Target, an RHS repeat protein from Paenibacillus (possibly one domain of it): IRKGTFDDNWFEYEYDAWGRVTKENFIYGQNRIVYDDAANTKTTYDGANNGIRETYDVMDRLIAKEEIKPSGQAVVAARYEYDLAGNVQTAYDGNHNATKYEYDGLGRLIAVTDAEGKTTRYRYNLSGDMVEIKYADGNT

Starting antibody Fv: VH: QVQLQQSGTELVMPGASVKMSCKASGYTSTDYEIHWVKQRPGQGLEWIGSINVGFGVISHNEKFKGKATLTVDESSSTAYMQLSSLTSEDSAVYFCSRVTVRNLAMDYWGQGTSVTVSS VL: DIVLTQSPAILSVSPGERVSFSCRASQNIDNNLHWYQQRTNESPRLIIKYATKSMSGIPSRFSGSGSGTDFTLSINSVESEDIADYYCQQTKEVPATFGGGTKLELK

Structure prediction before any mutation:
């Protein structure tokens, strides 16, 4: 199944029986998309079989990304934890370094704490404009 | 929160068509499908088909091909089902449900649209 | 089409009893089997997905088991709020199909 434009920016999409995209064919390459329904994952492979596997929780929120080598070996690249409001509360990188996020009652970001414990803080005026950034070293 | 709001009860004549709607709210993505299910009184559930909201790709139960036409308006997050050439066998409650592309279980359901085909 | 046969059609039990719902598929569907609860005048509610995975907010007395062609939904101590129709559904192949349902009622 093929879609494209006259200006040579054409794309082809292939679908499974449920109407989900399983291949993306571009002028310069192809992606394959594999769904593991029971695991709630979507894995996208490039033409060299490098993959990115995305794992979701029961609330359909992204909780992990893994890099998949052509050998099939998976390496965790990111993990995410969420607060009760659905905002990202903690993000972990592939080396287990955590970045923590704090939000005000309106869901606006007010602090970011890096893996070294250094906190950058943000303040907003009554109009909702960000008016101050306070870095961990006290600079504004 | 995810919600699916369906259009109201339809009383229609045999041979007519009816078009019902299913409006999705609480989503931040178009990466899902809307599935349609028929339930006649005293009978179980019957899958009609599905439409991918982002791409408009349709999957049909062959039993309903030609009877049910599925469309979607992505900008309003509203899916539609039109039933044509109505008979008394089309009298039923019709549900829409959400299915993410990552798994195929129907985790959110609309309240149903009741269709009655009177003679 | 894959046929799902649910048995029995009606389960009559006393509160506190264990009950099991059977769903048999006409061919192998691996774990692509989902269970729904439908109370009178309500929409169906997903309770178990992929044979064994309980949805958030579903009481722990509900459990699912099986794979291949034979599947079971169990309630280990029935409560009055569990009175409903129960349907299995397969999503191994298009068209998705449902079982005929099992009605749970109290004696």
């Amino acid at each position: 199944i093929r879609k494209g434009t006259f200006d040579d920016n054409w794309f082809e999409y292939e679908y499974d029986a449920w109407g989900r995209v399983t291949k993306e064919n571009f002028i310069y390459g192809q992606n394959r998309i594999v769904y593991d329904d029971a695991a709630n994952t979507k894995t996208t492979y490039d033409g060299a079989n490098n993959g990115i596997r995305e794992t979701y929780d029961v609330m359909d929120r992204l909780i992990a990304k893994e890099e998949i080598k052509p050998s099939g070996q998976a390496v965790v690249a990111a993990r995410y934890e969420y607060d009760l409001a659905g905002n990202v509360q903690t993000a972990y990188d592939g080396n287990h370094n955590a970045t923590k996020y704090e939000y005000d009652g309106l869901g606006r970001l007010i602090a970011v704490t890096d893996a070294e414990g250094k906190t950058t803080r943000y303040r907003y005026n009554l109009s909702g404009d960000m008016v101050e950034i306070k870095y961990a070293d006290g600079n504004t | 929160q995810v919600q699916l709001q369906q259009s109201g009860t339809e009383l229609v004549m045999p041979g007519a068509s009816v078009k019902m709607s299913c409006k999705a709210s609480g989503y931040t993505s178009t990466d899902y499908e809307i599935h349609w299910v028929k339930q006649r009184p005293g009978q179980g559930l019957e899958w009609i088909g599905s439409i991918n909201v982002g791409f408009g790709v349709i999957s049909h139960n062959e039993k309903f091909k030609g009877k049910a036409t599925l469309t979607v308006d992505e900008s309003s997050s509203t899916a539609y089902m039109q039933l044509s050439s109505l008979t008394s066998e089309d009298s039923a409650v019709y549900f829409c449900s959400r299915v993410t592309v990552r798994n195929l279980a129907m985790d959110y359901w609309g309240q149903g649209t009741s269709v009655t085909v009177s003679s | 089409d894959i046929v799902l046969t649910q048995s029995p059609a009606i389960l009559s039990v006393s509160p506190g009893e264990r009950v099991s719902f059977s769903c048999r598929a006409s061919q192998n569907i691996d774990n692509n089997l989902h269970w729904y609860q439908q109370r009178t005048n309500e929409s169906p509610r997903l309770i178990i997905k992929y044979a064994t995975k309980s949805m958030s907010g579903i009481p722990s007395r509900f459990s699912g088991s099986g794979s291949g062609t034979d599947f079971t939904l169990s309630i280990n101590s029935v409560e009055s709020e569990d009175i409903a129709d129960y349907y299995c559904q397969q999503t191994k192949e298009v068209p998705a199909t449902f079982g005929g349902g099992t009605k749970l009622e109290l004696k």

The site includes a target loop from Ala17 to Arg20, strand residues such as Tyr13, Tyr15 and Lys42, and loops around Asp37 and Asp60. In the starting model, VH and VL together surround Trp18, while CDR-H3 reaches toward Arg20 and Asp60.

Binder residues are marked VH or VL and numbered sequentially along each chain; unmarked residues belong to the target. Each candidate is compared with the parent, the best design so far. All structures and binding effects here come from computation, not experiment.

## Candidate 1

What does VH p.Glu33Gln + VH p.Arg102His + VL p.Thr91Ser do?

Result: It is predicted to stabilize the complex, and becomes the parent. VH Glu33 only grazes the target, whereas neutral VH Gln33 hydrogen-bonds to the Trp18 backbone. VH His102 gives up arginine's salt bridge to Asp60 and contact with Lys42, but rests against Tyr56 and Asp60. VH Thr100 and VH Asn103 gain hydrogen bonds to Asp60. These bonds may outweigh VL Ser91's looser contact with Trp18 and the new closeness of acidic VH Asp107 to Asp60.

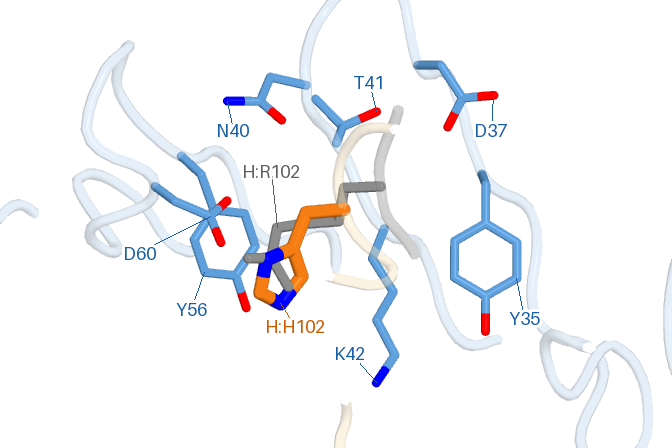
VH p.Arg102His near Lys42, Tyr56 and Asp60, with the old side chain gray, the new one orange and target residues blue. Here and below, any dashes link polar atoms that lie close in one sampled model; the discussion ignores those that don't recur across predictions.

## Candidate 2

How does VH p.His102Arg + VH p.Asn103Ser + VL p.Glu93Asp fare?

Result: The model predicts a less stable complex. VH Arg102 recovers its salt bridge, but the shorter VH Ser103 loses asparagine's hydrogen bond to Asp60. VL position 93 stays peripheral. The restored charge pair apparently cannot offset the other changes.

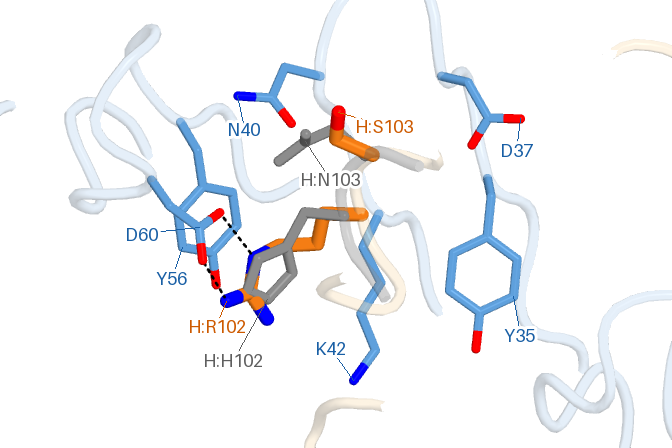
VH p.His102Arg + VH p.Asn103Ser near Asn40, Lys42, Tyr56 and Asp60.

## Candidate 3

What follows from VH p.Gln33Ser + VH p.Phe55Leu + VH p.Thr100Tyr + VL p.Val94Leu?

Result: Strong destabilization is predicted. VH Ser33 loses the bond to the Trp18 backbone, and VH Tyr100 touches Asp60 without threonine's hydrogen bond. VH Leu55 keeps Tyr13 and Tyr15 but loses Val21, while VL Leu94 keeps the same partners. The lost polar contacts plausibly cost more than new CDR-H2 contacts with Arg2 repay.

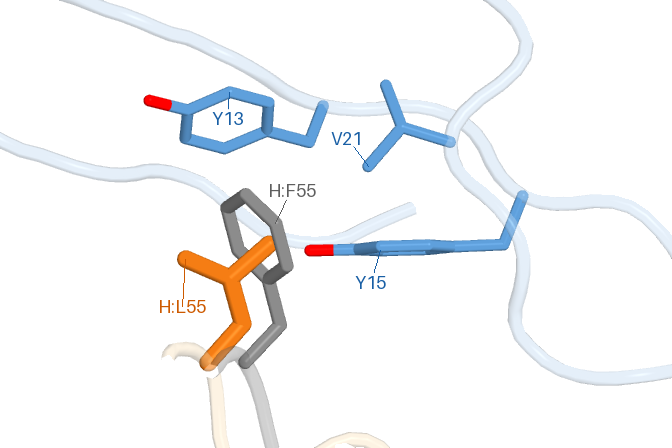
VH p.Phe55Leu beside Tyr13, Tyr15 and Val21.

## Candidate 4

What is the effect of VH p.Phe55Ile + VL p.Ser56Tyr?

Result: Predicted stability is essentially unchanged, and the parent stays. VH Phe55 spans Tyr13, Tyr15 and Val21, while the smaller VH Ile55 meets only Tyr15. VL Tyr56 lies against Met59, as serine does. This hydrophobic patch seems not to require an aromatic partner.

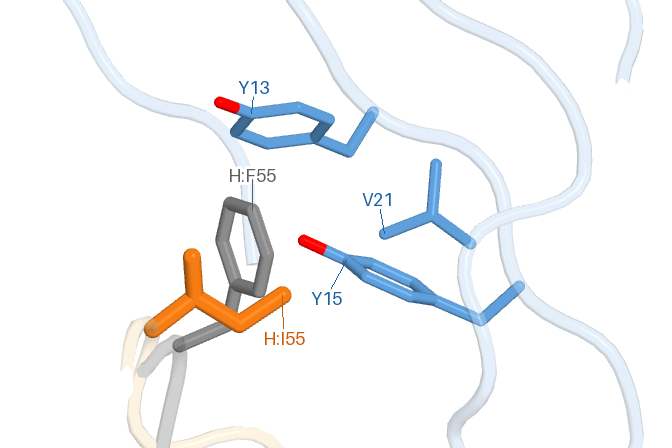
VH p.Phe55Ile beside Tyr13, Tyr15 and Val21.

## Candidate 5

What happens with VH p.Phe55Lys + VH p.Ser59Ala + VH p.Leu104Phe?

Result: The set is predicted to destabilize the complex severely. No reliable binding arrangement emerges, so only the parent's contacts offer clues. VH Lys55 brings charge to a hydrophobic patch, VH Ala59 lacks the hydroxyl that bonds to the Ala17 backbone, and VH Phe104 adds bulk beside Trp18 and Arg20. Any of these could contribute.

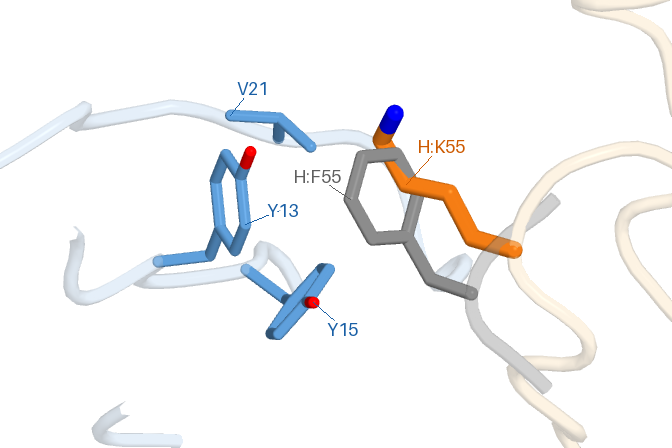
VH p.Phe55Lys with Tyr13, Tyr15 and Val21.

## Candidate 6

How does VH p.Phe55Ile + VH p.Val101Asn + VH p.Asn103Ser + VL p.Ser56Tyr compare?

Result: This combination is predicted to stabilize the complex and is carried forward. VH Ile55 contacts Tyr13 and Val21, and VL Tyr56 covers Val58 as well as Met59. VH Asn101 keeps the backbone hydrogen bond to Arg20 but leaves Tyr35, and VH Ser103 gives up the bond to Asp60. Only the CDR-H3 pair distinguishes this from candidate 4, so that pair appears helpful here, although its own contacts do not show why.

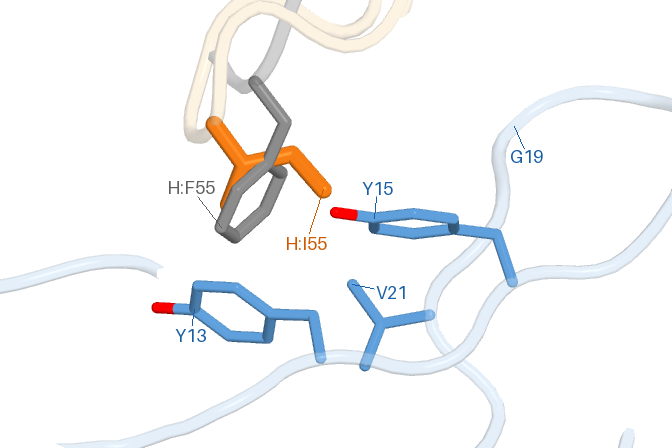
VH p.Phe55Ile beside Tyr13, Tyr15, Gly19 and Val21.

## Candidate 7

What does VH p.Ser59Tyr + VL p.Lys49Met change?

Result: The pair is predicted to destabilize the complex. VH Tyr59 lies along Ala17 to Gly19 but loses serine's backbone bond, and VH Ile55 comes away from Tyr13 and Val21. In the framework, VL Met49 still touches Val58 but cannot replace lysine's hydrogen bond to that backbone or its salt bridge to Asp60. Packing seems a poor exchange for these polar links.

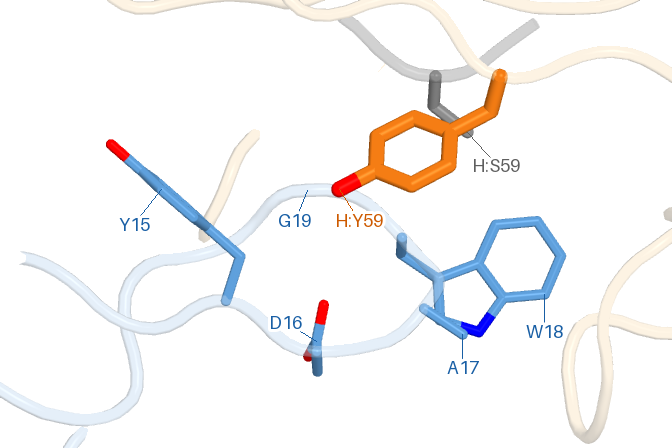
VH p.Ser59Tyr beside Ala17, Trp18 and Gly19.

## Candidate 8

What comes of VH p.Ile55Trp + VH p.Asn101Glu?

Result: Computed stability falls. VH Glu101 keeps the Arg20 bond and forms a salt bridge with Lys42, but VH Asp31 loses its own, so the lysine merely changes partners. Bulky VH Trp55 keeps Tyr13 without Val21, and VH Asn52 loses its bond to the Gly19 backbone, suggesting a poorer CDR-H2 fit.

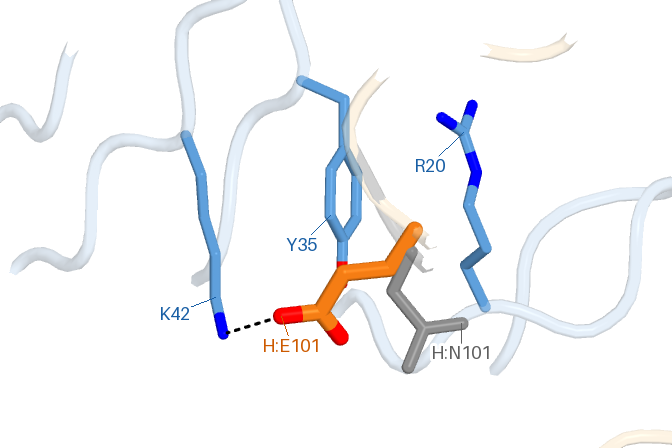
VH p.Asn101Glu near Arg20, Tyr35 and Lys42.

## Candidate 9

How does the complex respond to VH p.Asp31Pro + VL p.Lys92Tyr?

Result: It is predicted to be destabilized. VH Pro31 removes the salt bridge to Lys42, while VL position 92 only brushes Trp18 before and after. VH Asn101 also loses its Arg20 bond, and VH Ile55 its hydrophobic contacts, so proline's rigid backbone may disturb neighboring loops.

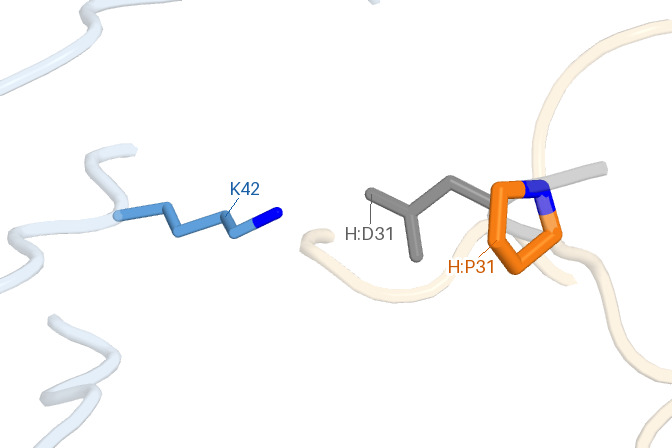
VH p.Asp31Pro with Lys42.

## Candidate 10

What does VH p.Thr100Arg + VH p.Ser103His do?

Result: A large loss of stability is predicted. Both new side chains engage Asp60: VH Arg100 adds a salt bridge where threonine has a hydrogen bond, and VH His103 bonds where serine hardly reaches. VH Arg98 also pairs with Asp60. However, VL Lys49 loses its bonds to Asp60 and Val58, and VL Met55 leaves Met59. Crowding this aspartate may displace VL.

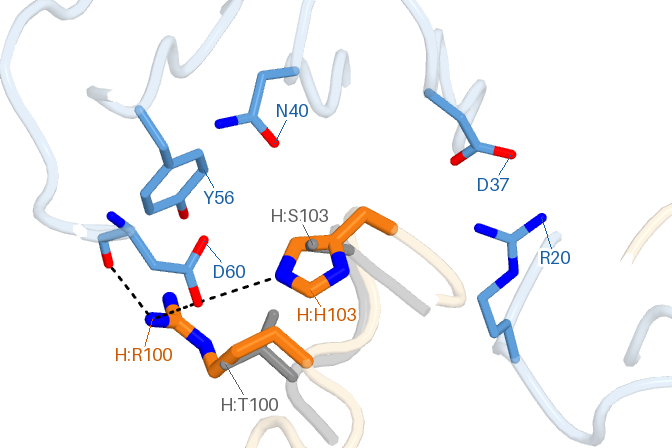
VH p.Thr100Arg + VH p.Ser103His near Arg20, Asn40 and Asp60.

## Candidate 11

What is the effect of VH p.Asp107Gly + VL p.Asn31His?

Result: The pair is predicted to stabilize the complex, giving a new parent. Neither new residue holds a steady target contact, and VH Thr100 loses its hydrogen bond to Asp60. VH Gly107, however, removes a negative charge from beside Asp60. Relief of repulsion is the likeliest reason, since VL Asn31 only skims Ala38, though neither substitution is tested alone.

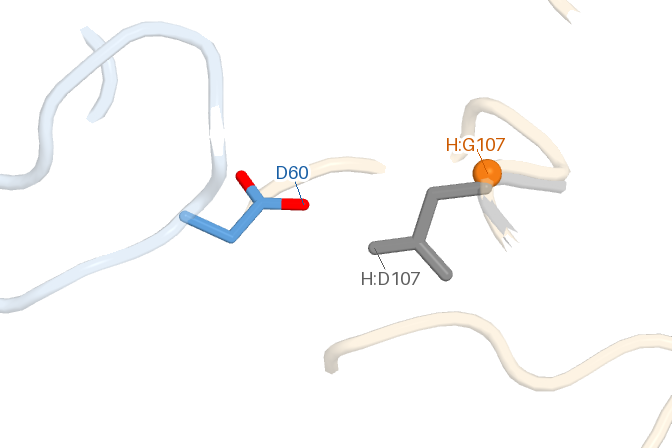
VH p.Asp107Gly with Asp60.

## Candidate 12

How does VH p.Val57Ala + VH p.His102Lys + VH p.Leu104Pro + VL p.Tyr56Met fare?

Result: Predicted stability drops sharply. VH Lys102 loses histidine's hydrogen bond to Asn40 and puts positive charge beside Lys42. Its backbone bonds to Arg20, but VH Asn101 and VH Pro104 both lose contact with that residue. VH Ala57 keeps Tyr15, while VL Met56 loses Val58. Repulsion and a reshaped CDR-H3 are plausible causes.

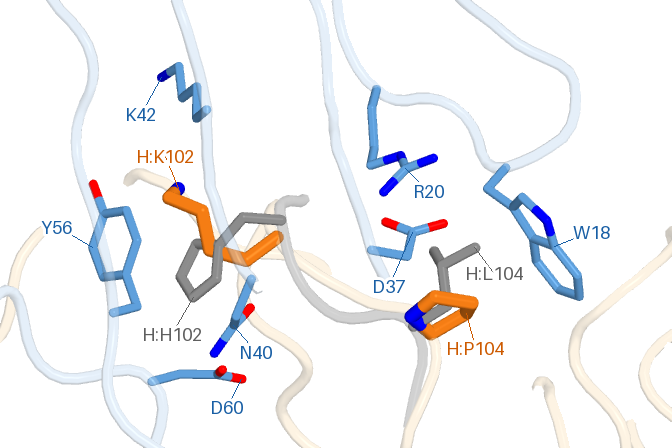
VH p.His102Lys + VH p.Leu104Pro near Trp18, Arg20, Asn40 and Lys42.

## Candidate 13

What happens with VH p.Gln33Ile + VH p.Ser103Asp?

Result: Together they are predicted to destabilize the complex. Nonpolar VH Ile33 cannot make glutamine's bond to the Trp18 backbone, and VH Asp103 replaces a neutral serine with negative charge near Asp60. Both changes may hurt.

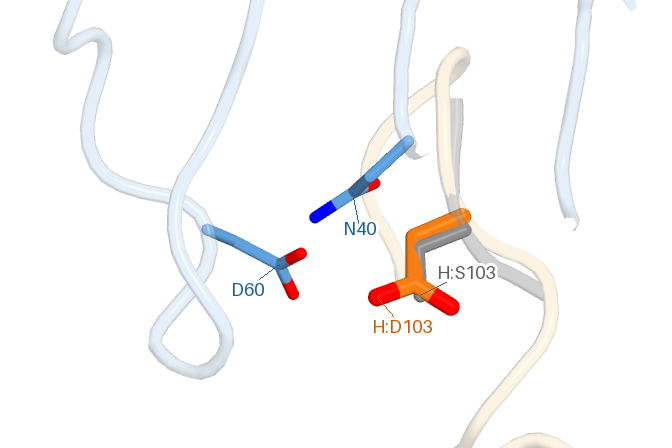
VH p.Ser103Asp near Asn40 and Asp60.

## Candidate 14

What follows from VH p.Ser59Arg + VL p.Glu93Trp?

Result: The predicted effect is about neutral, so the parent is retained. VH Arg59 preserves the bond to the Ala17 backbone and adds one to that of Asp16, but VH His35 and VH Trp47 lose contact with Trp18. VL position 93 remains marginal. Gains and losses may cancel.

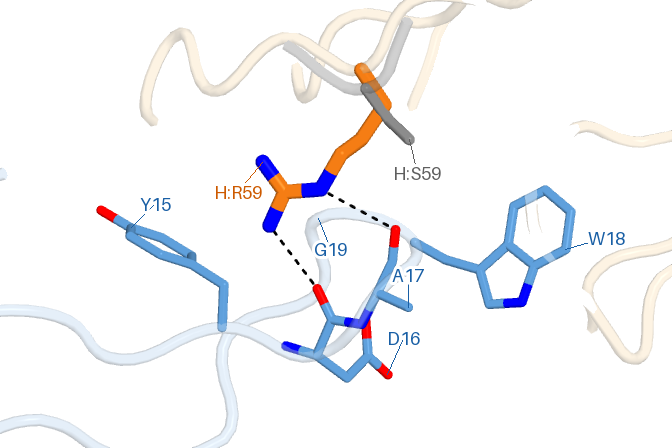
VH p.Ser59Arg beside Asp16, Ala17, Trp18 and Gly19.

## Candidate 15

What does VH p.Ile55Phe + VH p.Asn101Val + VL p.Tyr56Ser + VL p.Lys92Glu change?

Result: The complex is predicted to be less stable. VH Phe55 gains Tyr15 but loses a backbone bond to Arg2, VH Val101 regains Tyr35, and VH Asn52 loses its Gly19 bond. VL Ser56 leaves Val58, and neighboring VL Met55 leaves both Val58 and Met59. VL Glu92 stays peripheral. The losses fit a benefit from candidate 6's residues, without singling one out.

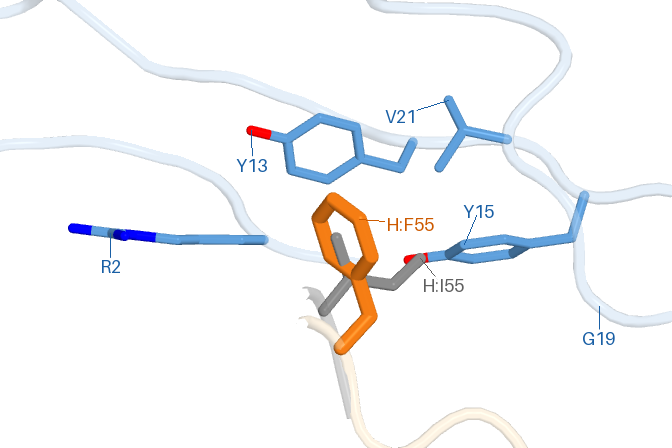
VH p.Ile55Phe beside Arg2, Tyr13, Tyr15 and Val21.

## The best design

Candidate 11 is the best overall: VH: QVQLQQSGTELVMPGASVKMSCKASGYTSTDYQIHWVKQRPGQGLEWIGSINVGIGVISHNEKFKGKATLTVDESSSTAYMQLSSLTSEDSAVYFCSRVTNHSLAMGYWGQGTSVTVSS VL: DIVLTQSPAILSVSPGERVSFSCRASQNIDHNLHWYQQRTNESPRLIIKYATKSMYGIPSRFSGSGSGTDFTLSINSVESEDIADYYCQQSKEVPATFGGGTKLELK

It carries VH p.Glu33Gln + p.Phe55Ile + p.Val101Asn + p.Arg102His + p.Asn103Ser + p.Asp107Gly and VL p.Asn31His + p.Ser56Tyr + p.Thr91Ser. Its complex is predicted to be far more stable than the starting one, with moderate confidence in the modelled interface.

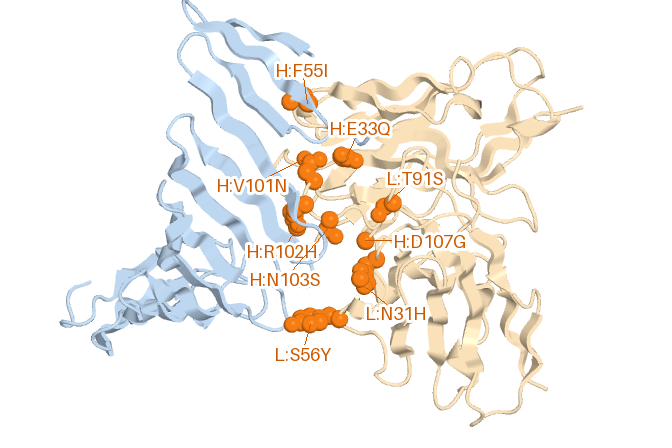
The whole final complex, with the target pale blue, the binder pale orange and side chains that differ from the start as orange spheres.

## What this target wants

Because substitutions come in groups, these preferences are inferences. The predictions favor enclosing Trp18 with VH His35, VH Trp47, VH Leu104, VL Val94 and VL Ala96, while polar VH Gln33, VH Asn52 and VH Ser59 bond to its loop's backbone. They favor a hydrophobic side chain such as VH Ile55 against Tyr13 and Val21, and VL Met55 and VL Tyr56 over Val58 and Met59.

Around the target's charges, they favor VH Asp31 opposite Lys42 and VL Lys49 opposite Asp60. CDR-H3 does best with modest, largely uncharged side chains: VH Thr100 at Asp60, VH Asn101 holding Arg20 through its backbone, VH His102 at Asn40 and Tyr56, and small VH Ser103.

The predictions argue against acids at VH positions 103 and 107 near Asp60, lysine at VH positions 55 and 102, prolines at VH positions 31 and 104, and new salt bridges that displace existing ones.